Antibody variants against a Pseudoalteromonas sulfurtransferase

The target is a sulfurtransferase from Pseudoalteromonas: MKIEVSQYFAMKLACETDCADVYQSMLTGQQDFVLIDVRSNEAYAKSHALGAVNIPTLQISELTMAQYSKAMPIVVYCWGPGCNGATKAAYKLAQMGYQVKEMVGGIHYWEDFERYPVNRRVSQAQN

The starting binder is an antibody Fv: VH: QVQLVESGGGVVRPGRSLRLSCAASGFTFSDHNMNWVRQAPGKGLEWVAYINIFGQIEYYRDSVKGRFTISRDDSKNTLYLQMNSLRTEDTAVYYCARNDRVKDSSGNTVYVMDVWGLGTTVTVSS VL: DIVMTQSPLSLSVTPGEPASISCRSSQSLLQRKGLILLDWYLQKPGHSPQLLIYLASNRASGVPDRFSGSGSGTEYTLKISRVEAEDVGVYYCMQHYLLPGTFGQGTKLEIK

Here is the predicted structure of the unmutated complex.
Amino acid sequence: MKIEVSQYFAMKLACETDCADVYQSMLTGQQDFVLIDVRSNEAYAKSHALGAVNIPTLQISELTMAQYSKAMPIVVYCWGPGCNGATKAAYKLAQMGYQVKEMVGGIHYWEDFERYPVNRRVSQAQN
Amino acid sequence: QVQLVESGGGVVRPGRSLRLSCAASGFTFSDHNMNWVRQAPGKGLEWVAYINIFGQIEYYRDSVKGRFTISRDDSKNTLYLQMNSLRTEDTAVYYCARNDRVKDSSGNTVYVMDVWGLGTTVTVSS
Amino acid sequence: DIVMTQSPLSLSVTPGEPASISCRSSQSLLQRKGLILLDWYLQKPGHSPQLLIYLASNRASGVPDRFSGSGSGTEYTLKISRVEAEDVGVYYCMQHYLLPGTFGQGTKLEIK
């Protein structure tokens, strides 16, 4: 094994965050990252975490990310533990030079377990 | 020179509307959460509204919820407060304030309201 | 809402003497990461507020070291070791543990 166990968990702590930390950062005004829902546009429209923008994994590119400087930290999430979509998106963003973390638990943990607020695509702009 | 300048205050009757603006200069406006804070004559400070850097999270004091709308236009470096259905108790000096990044003693990055504007006066009277 | 209660509401101090202002919150202001989300502001007569102390104990840039903050949990204190004439104004504690935040009532500091 080439990686020491402590190094593995240090990298895991550096590359992951949890729903409680993300939500509390929003409540306290201490959020310094953009939260990206990497699910389909349809899934996002039905329900997504408070403050999330939508960029599906397949659409992640220099063009779709152009509005964010490389210095802007990124947090991604997908459905939850049974889905590696957020990990794939995080890898893609890291290869592009972004600072990225995965929010473990995804929308399932956020909405169904923690019962944190969600938004839907029905906003004031559609009035 | 970091600067915030409010405008749009005035004297109006109850039930009317006003839109406040806050022009920002000397910093990258789009990197900062923004706030409106008010102070009634002879009274203390009262936090009115908050908006995050992407305009997707807004918090309001209960007494203004449904009547006031905070918004931002990052292309114009401007924060707004749309105030509808004004009441006499909304009479105050209105300040905009930015959140900025500072370090705590442990080196953590945190956001605090470090820069405030000069304020604009709103008077609601019959 | 988190209620912030200041004591005293008015303070008259002889120049060169110390001053102490208390602030109590209706709940803990300690965030999961260990941050204490309590700041202090000074509003001098005729001016907009200015940040004085952040996260309970950190002095903002340009604030003299005669100002210090302390506290945890629900009890917080701002101290001025030697009051000067330029220190007159209204002092506010403010929580940002739950946004929009809340201010204390203010403490007016005057010179005797």

Where do they meet? The site includes a helical stretch of the target from D21 to T28, the following loop from G29 to F33, the strand residue V34, and loop residues such as L50, G51, Y68 and M72. Numbering is sequential along each chain rather than by an antibody scheme. All structures and binding effects here are computed, not measured. Each variant is compared with the running best, initially the starting binder.

1. Is the light-chain L99→F variant worse at binding than the running best? Prediction: Yes, worse. In CDR-L3, leucine rests against target L27 and T28 and shares a backbone hydrogen bond with L27. The phenylalanine variant cannot be placed reliably on the target, perhaps because a ring is too bulky where the backbones come so close. Leucine stays.

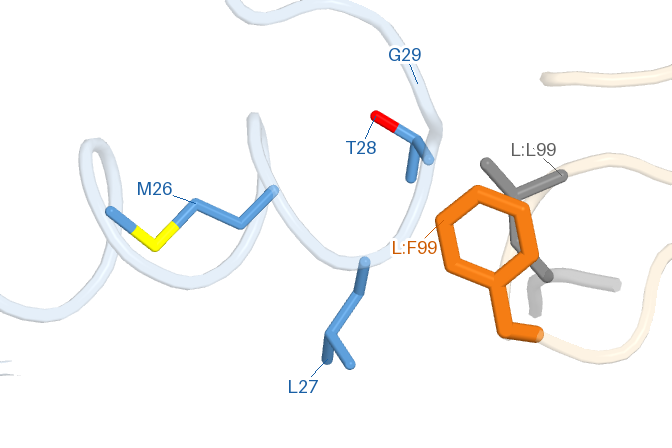
Light-chain L99→F beside target M26, L27, T28 and G29, with the old side chain gray, the new one orange and target residues blue. Each close-up shows one of several predicted models, with close polar atoms joined by dashes; a bond that most other predictions lack is treated as absent in the text.

2. Would heavy-chain Y59→N tighten or loosen the grip on the target? Prediction: Loosen it. This CDR-H2 tyrosine lies against target M26 and L27 and hydrogen-bonds to the M26 backbone. The variant's contacts are uncertain, but asparagine is probably too short and polar to do both jobs. Tyrosine is kept.

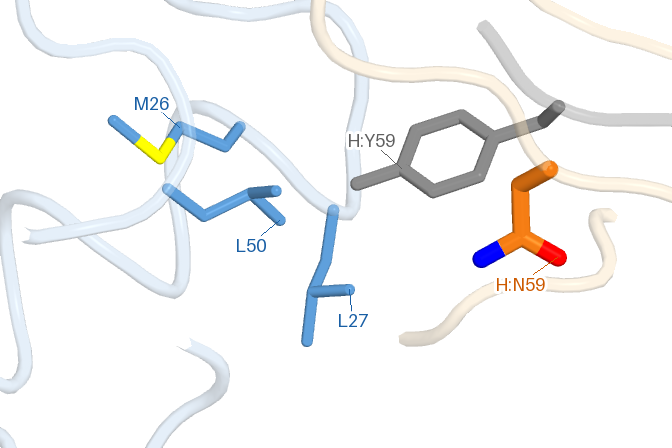
Heavy-chain Y59→N with target M26, L27 and L50.

3. Is binding impaired by light-chain L37→Q? Prediction: Yes, impaired. Leucine in CDR-L1 contacts target T28, and no dependable arrangement emerges with glutamine. An amide may be costly to shield from water where a nonpolar side chain sits comfortably. The running best stands.

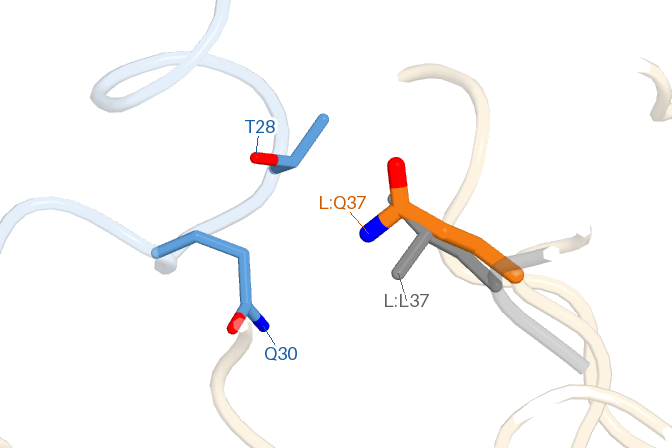
Light-chain L37→Q, laid onto the earlier design's pose, with target T28 and Q30.

4. Could heavy-chain F54→K boost affinity for the target? Prediction: No, it likely reduces binding. Phenylalanine in CDR-H2 meets target V34 and Y68, a largely hydrophobic surface. Where the lysine variant sits is unclear, though a flexible, charged side chain seems a poor substitute for that ring. The change is dropped.

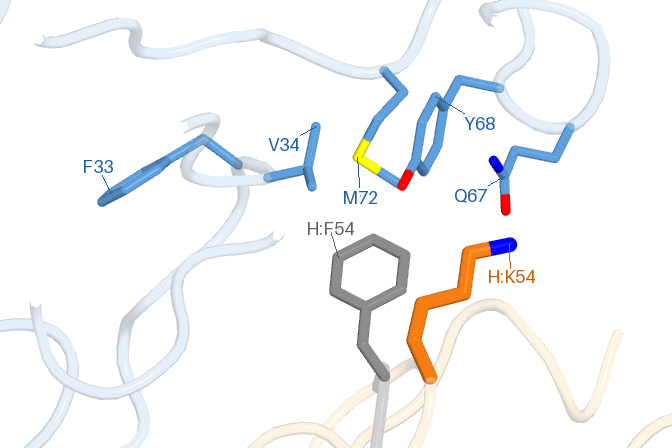
Heavy-chain F54→K, overlaid on the earlier design's pose, with target V34, Y68 and M72.

5. Is binding enhanced by heavy-chain V110→N? Prediction: No, diminished. This CDR-H3 valine only grazes target Q30, and the variant has no well-defined placement. So small a contact does not explain the loss. Valine remains.

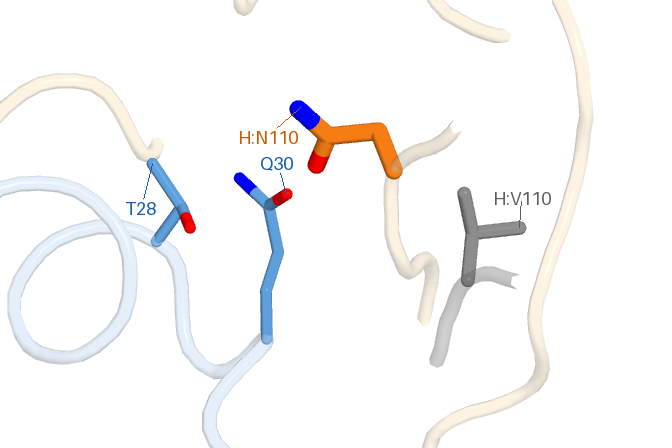
Heavy-chain V110→N near target T28 and Q30.

6. What about heavy-chain Y111→K: is it worth making? Prediction: Probably, yes; a gain in binding is expected. The CDR-H3 tyrosine touches target Q30 and D32, and its backbone hydrogen-bonds to Q30. Lysine keeps that bond and the D32 contact, gives up the packing against Q30, and adds a hydrogen bond to the backbone of target Q31. Elsewhere, hydrogen bonds disappear between light-chain Q31 and target T28, and between light-chain H96 and target Q30. The new bond and a positive charge near acidic D32 may outweigh those losses. This variant becomes the running best.

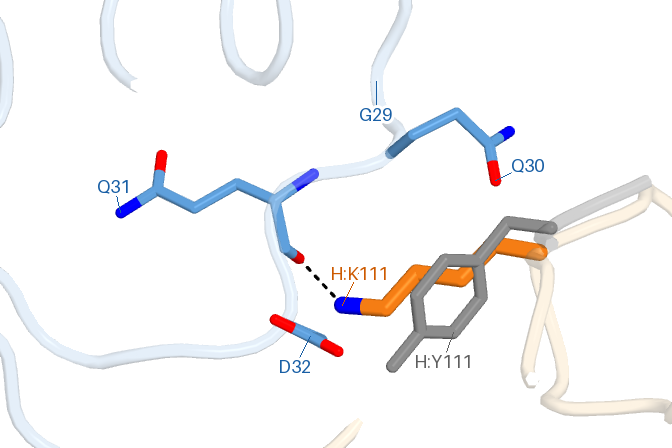
Heavy-chain Y111→K with target G29, Q30, Q31 and D32.

7. Does the light-chain Y97→T variant bind less well than the running best? Prediction: Yes, far less well. The CDR-L3 tyrosine hydrogen-bonds to target Q24, while the threonine variant yields no trustworthy complex. Threonine is probably too short to make that bond, but this alone need not account for so large a drop. Tyrosine stays.

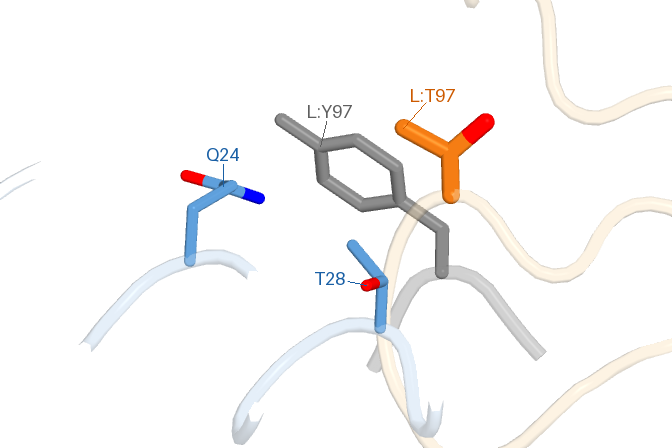
Light-chain Y97→T with target Q24 and T28.

8. Would light-chain K33→S strengthen or weaken the hold on the target? Prediction: Weaken it greatly. Lysine in CDR-L1 makes only glancing contact with target D21, and the serine variant's position is unresolved. Direct contact explains little, although a longer-range attraction to that aspartate may be lost. Lysine is retained.

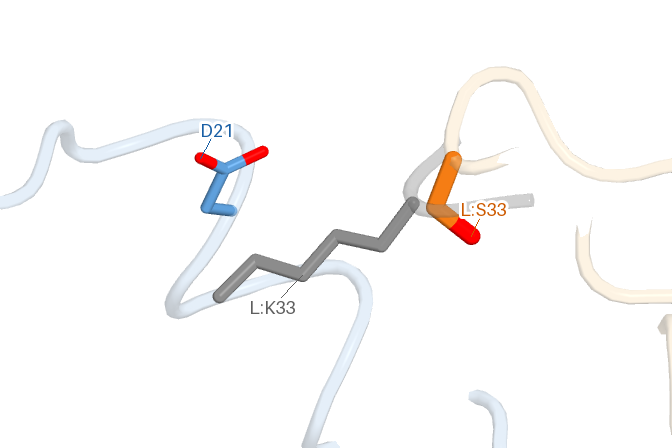
Light-chain K33→S, superimposed on the earlier design's pose, with target D21.

9. Does heavy-chain R101→W impair binding? Prediction: Yes, severely. This CDR-H3 arginine just brushes target D32, and the variant cannot be positioned with any certainty. The contacts leave the cause open: it could be the loss of charge near D32, or a bulky ring disturbing the binder's loop. The change is set aside.

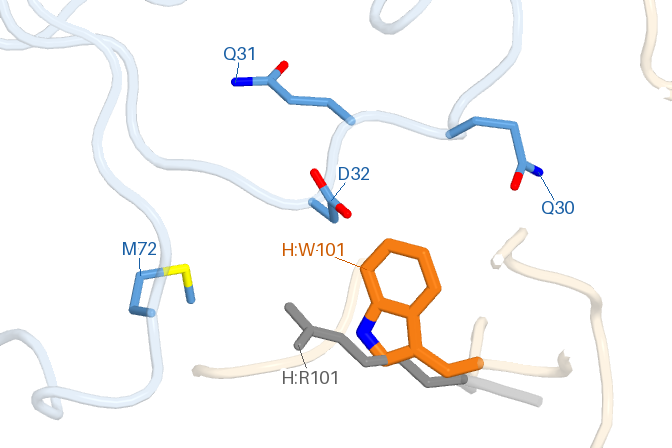
Heavy-chain R101→W, laid onto the earlier design's pose, with target Q30, Q31, D32 and M72.

10. Could light-chain R32→K raise affinity? Prediction: No, it likely lowers it sharply. Arginine in CDR-L1 forms salt bridges with target D18 and D21, and meets target Q24 through packing and a backbone hydrogen bond. Lysine preserves the charge, yet gives no reliable binding geometry. Arginine's reach and broad, hydrogen-bonding tip may therefore matter. It stays.

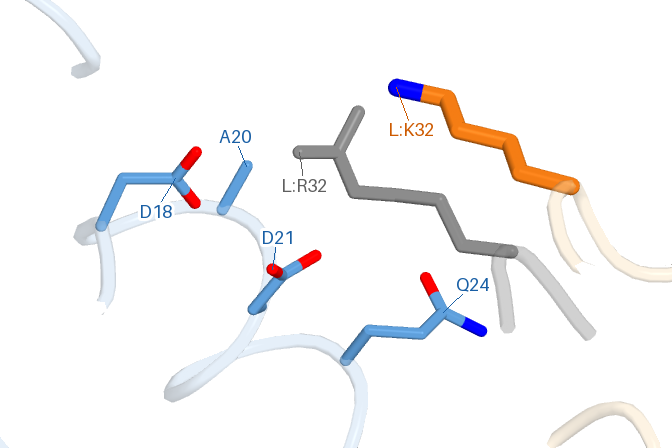
Light-chain R32→K with target D18, A20, D21 and Q24.

11. Is binding enhanced in the heavy-chain F54→Y variant? Prediction: No, greatly diminished. In the running best, this phenylalanine leans on target V34. Tyrosine adds only a hydroxyl, which may be hard to fit or bury on a nonpolar surface, though the modelled complex is too uncertain to show this. Phenylalanine is kept.

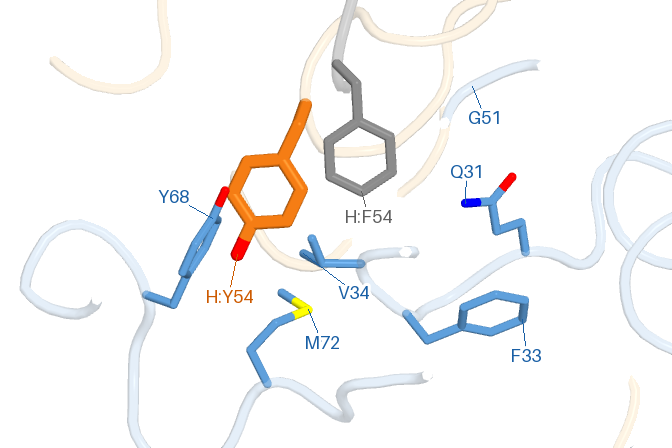
Heavy-chain F54→Y with target F33, V34, Y68 and M72.

12. Suppose we make light-chain Q31→Y: does it help? Prediction: Probably, yes; binding is expected to rise by a wide margin. This CDR-L1 glutamine now touches only target Q24, whereas tyrosine spans Q24, T28 and Q30. Light-chain L98 also comes against target L27. Light-chain R32 gains a hydrogen bond to the backbone of target D21, while losing its D18 salt bridge and its backbone bond to Q24. The ring's wider coverage of helix and loop plausibly drives the gain. This variant becomes the running best.

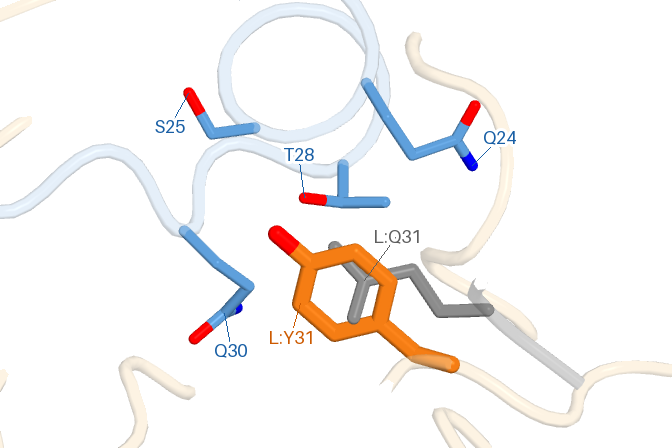
Light-chain Q31→Y with target Q24, S25, T28 and Q30.

13. Is the heavy-chain Q56→T variant worse at binding than the running best? Prediction: No, it's better. Both residues sit against target G51 from CDR-H2, but threonine also hydrogen-bonds to its backbone. Glycine leaves its backbone accessible, and a short polar side chain may engage it with little loss of flexibility. The change is carried forward.

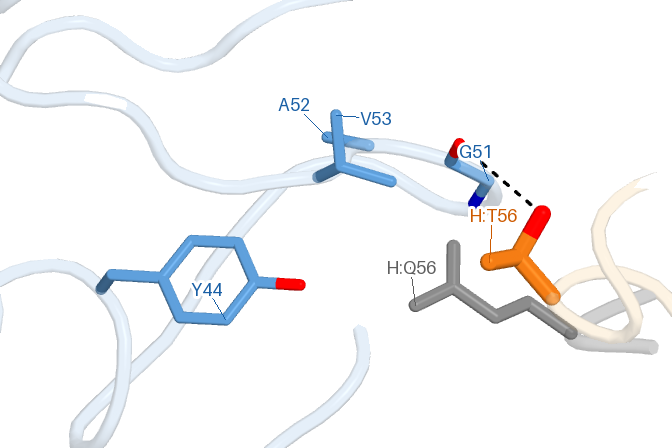
Heavy-chain Q56→T with target Y44, G51, A52 and V53.

14. Would heavy-chain F54→I tighten or loosen the grip? Prediction: Loosen it. Phenylalanine now reaches target V34 and M72. Isoleucine keeps only V34, and heavy-chain I57 loses contact with target L50. Taken with the lysine and tyrosine variants, this suggests that the position needs both a ring's reach and a nonpolar tip. Phenylalanine remains.

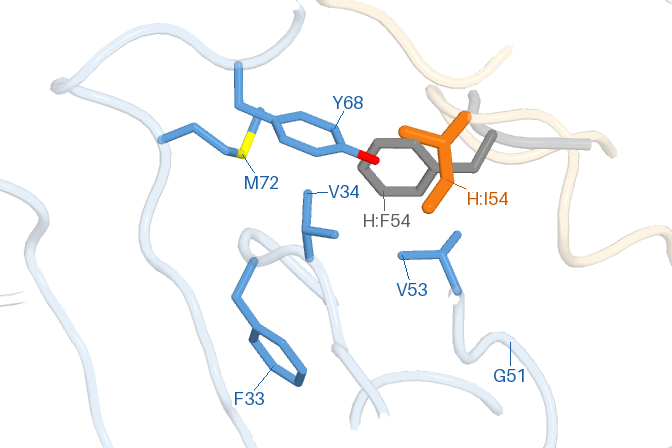
Heavy-chain F54→I with target V34, V53, Y68 and M72.

15. Is binding impaired by light-chain Y97→V? Prediction: No, it's roughly preserved. Valine gives up the hydrogen bond to target Q24 and only skims L27 and T28, so that bond appears dispensable here. Why does similarly sized threonine fare so differently? The contacts do not say; both the side chain's polarity and the surrounding design differ. With no gain, the running best keeps tyrosine.

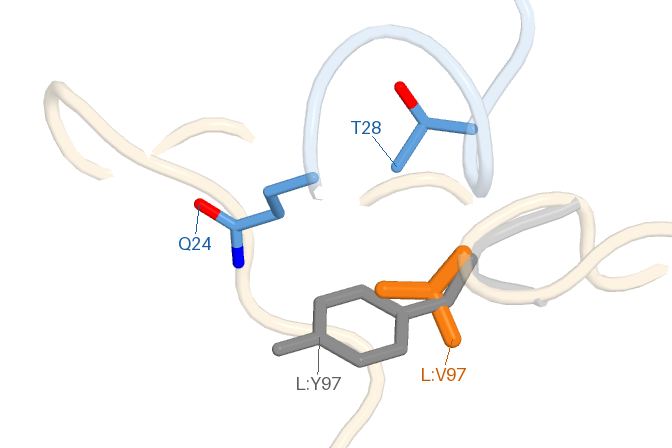
Light-chain Y97→V with target Q24 and T28.

16. Could heavy-chain I57→F boost affinity? Prediction: No, it likely reduces binding steeply. Isoleucine in CDR-H2 fits against target M26, L50 and G51, and phenylalanine loses G51. Although heavy-chain Y50 gains contact with target G29, heavy-chain Y59 loses both its packing and its hydrogen bond with target M26, and light-chain L99 leaves target T28. The larger ring seems to displace its neighbours. Isoleucine stays.

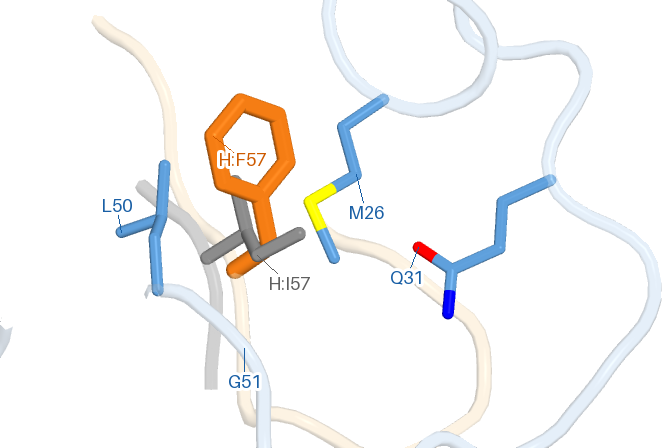
Heavy-chain I57→F with target M26, Q31, L50 and G51.

The best design overall combines heavy-chain Y111→K, light-chain Q31→Y and heavy-chain Q56→T. It is predicted to bind far better than the start, and its interface is modelled with confidence.

Its sequence is: VH: QVQLVESGGGVVRPGRSLRLSCAASGFTFSDHNMNWVRQAPGKGLEWVAYINIFGTIEYYRDSVKGRFTISRDDSKNTLYLQMNSLRTEDTAVYYCARNDRVKDSSGNTVKVMDVWGLGTTVTVSS VL: DIVMTQSPLSLSVTPGEPASISCRSSQSLLYRKGLILLDWYLQKPGHSPQLLIYLASNRASGVPDRFSGSGSGTEYTLKISRVEAEDVGVYYCMQHYLLPGTFGQGTKLEIK

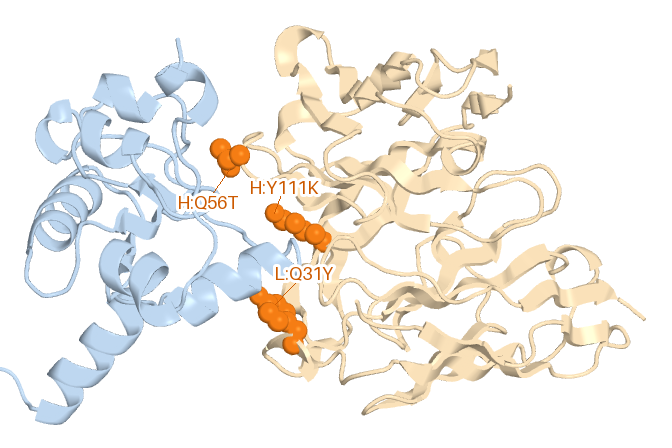
The whole final complex, with the target pale blue, the binder pale orange and side chains that differ from the start as orange spheres.

So what does this target want? Along its helix, the predictions favor a broad ring at light-chain Y31, leucines at light-chain 37 and 99 against target T28, and arginine at light-chain 32 beside target D21. On the hydrophobic surfaces, they favor closely matched shapes: heavy-chain F54 against target V34 and M72, heavy-chain I57 against target M26 and L50, and heavy-chain Y59 against target M26. They also favor side chains that hydrogen-bond to the target's backbone, as heavy-chain T56, Y59 and K111 do.

What should a designer avoid? The predictions disfavor putting rings in place of heavy-chain I57 or light-chain L99, and adding polarity at heavy-chain F54, heavy-chain V110 or light-chain L37. Light-chain 97 accepts tyrosine or valine, while threonine fares poorly in the design where it is tried. Finally, they favor keeping light-chain K33 and heavy-chain R101 near the target's aspartates, however slight those contacts look.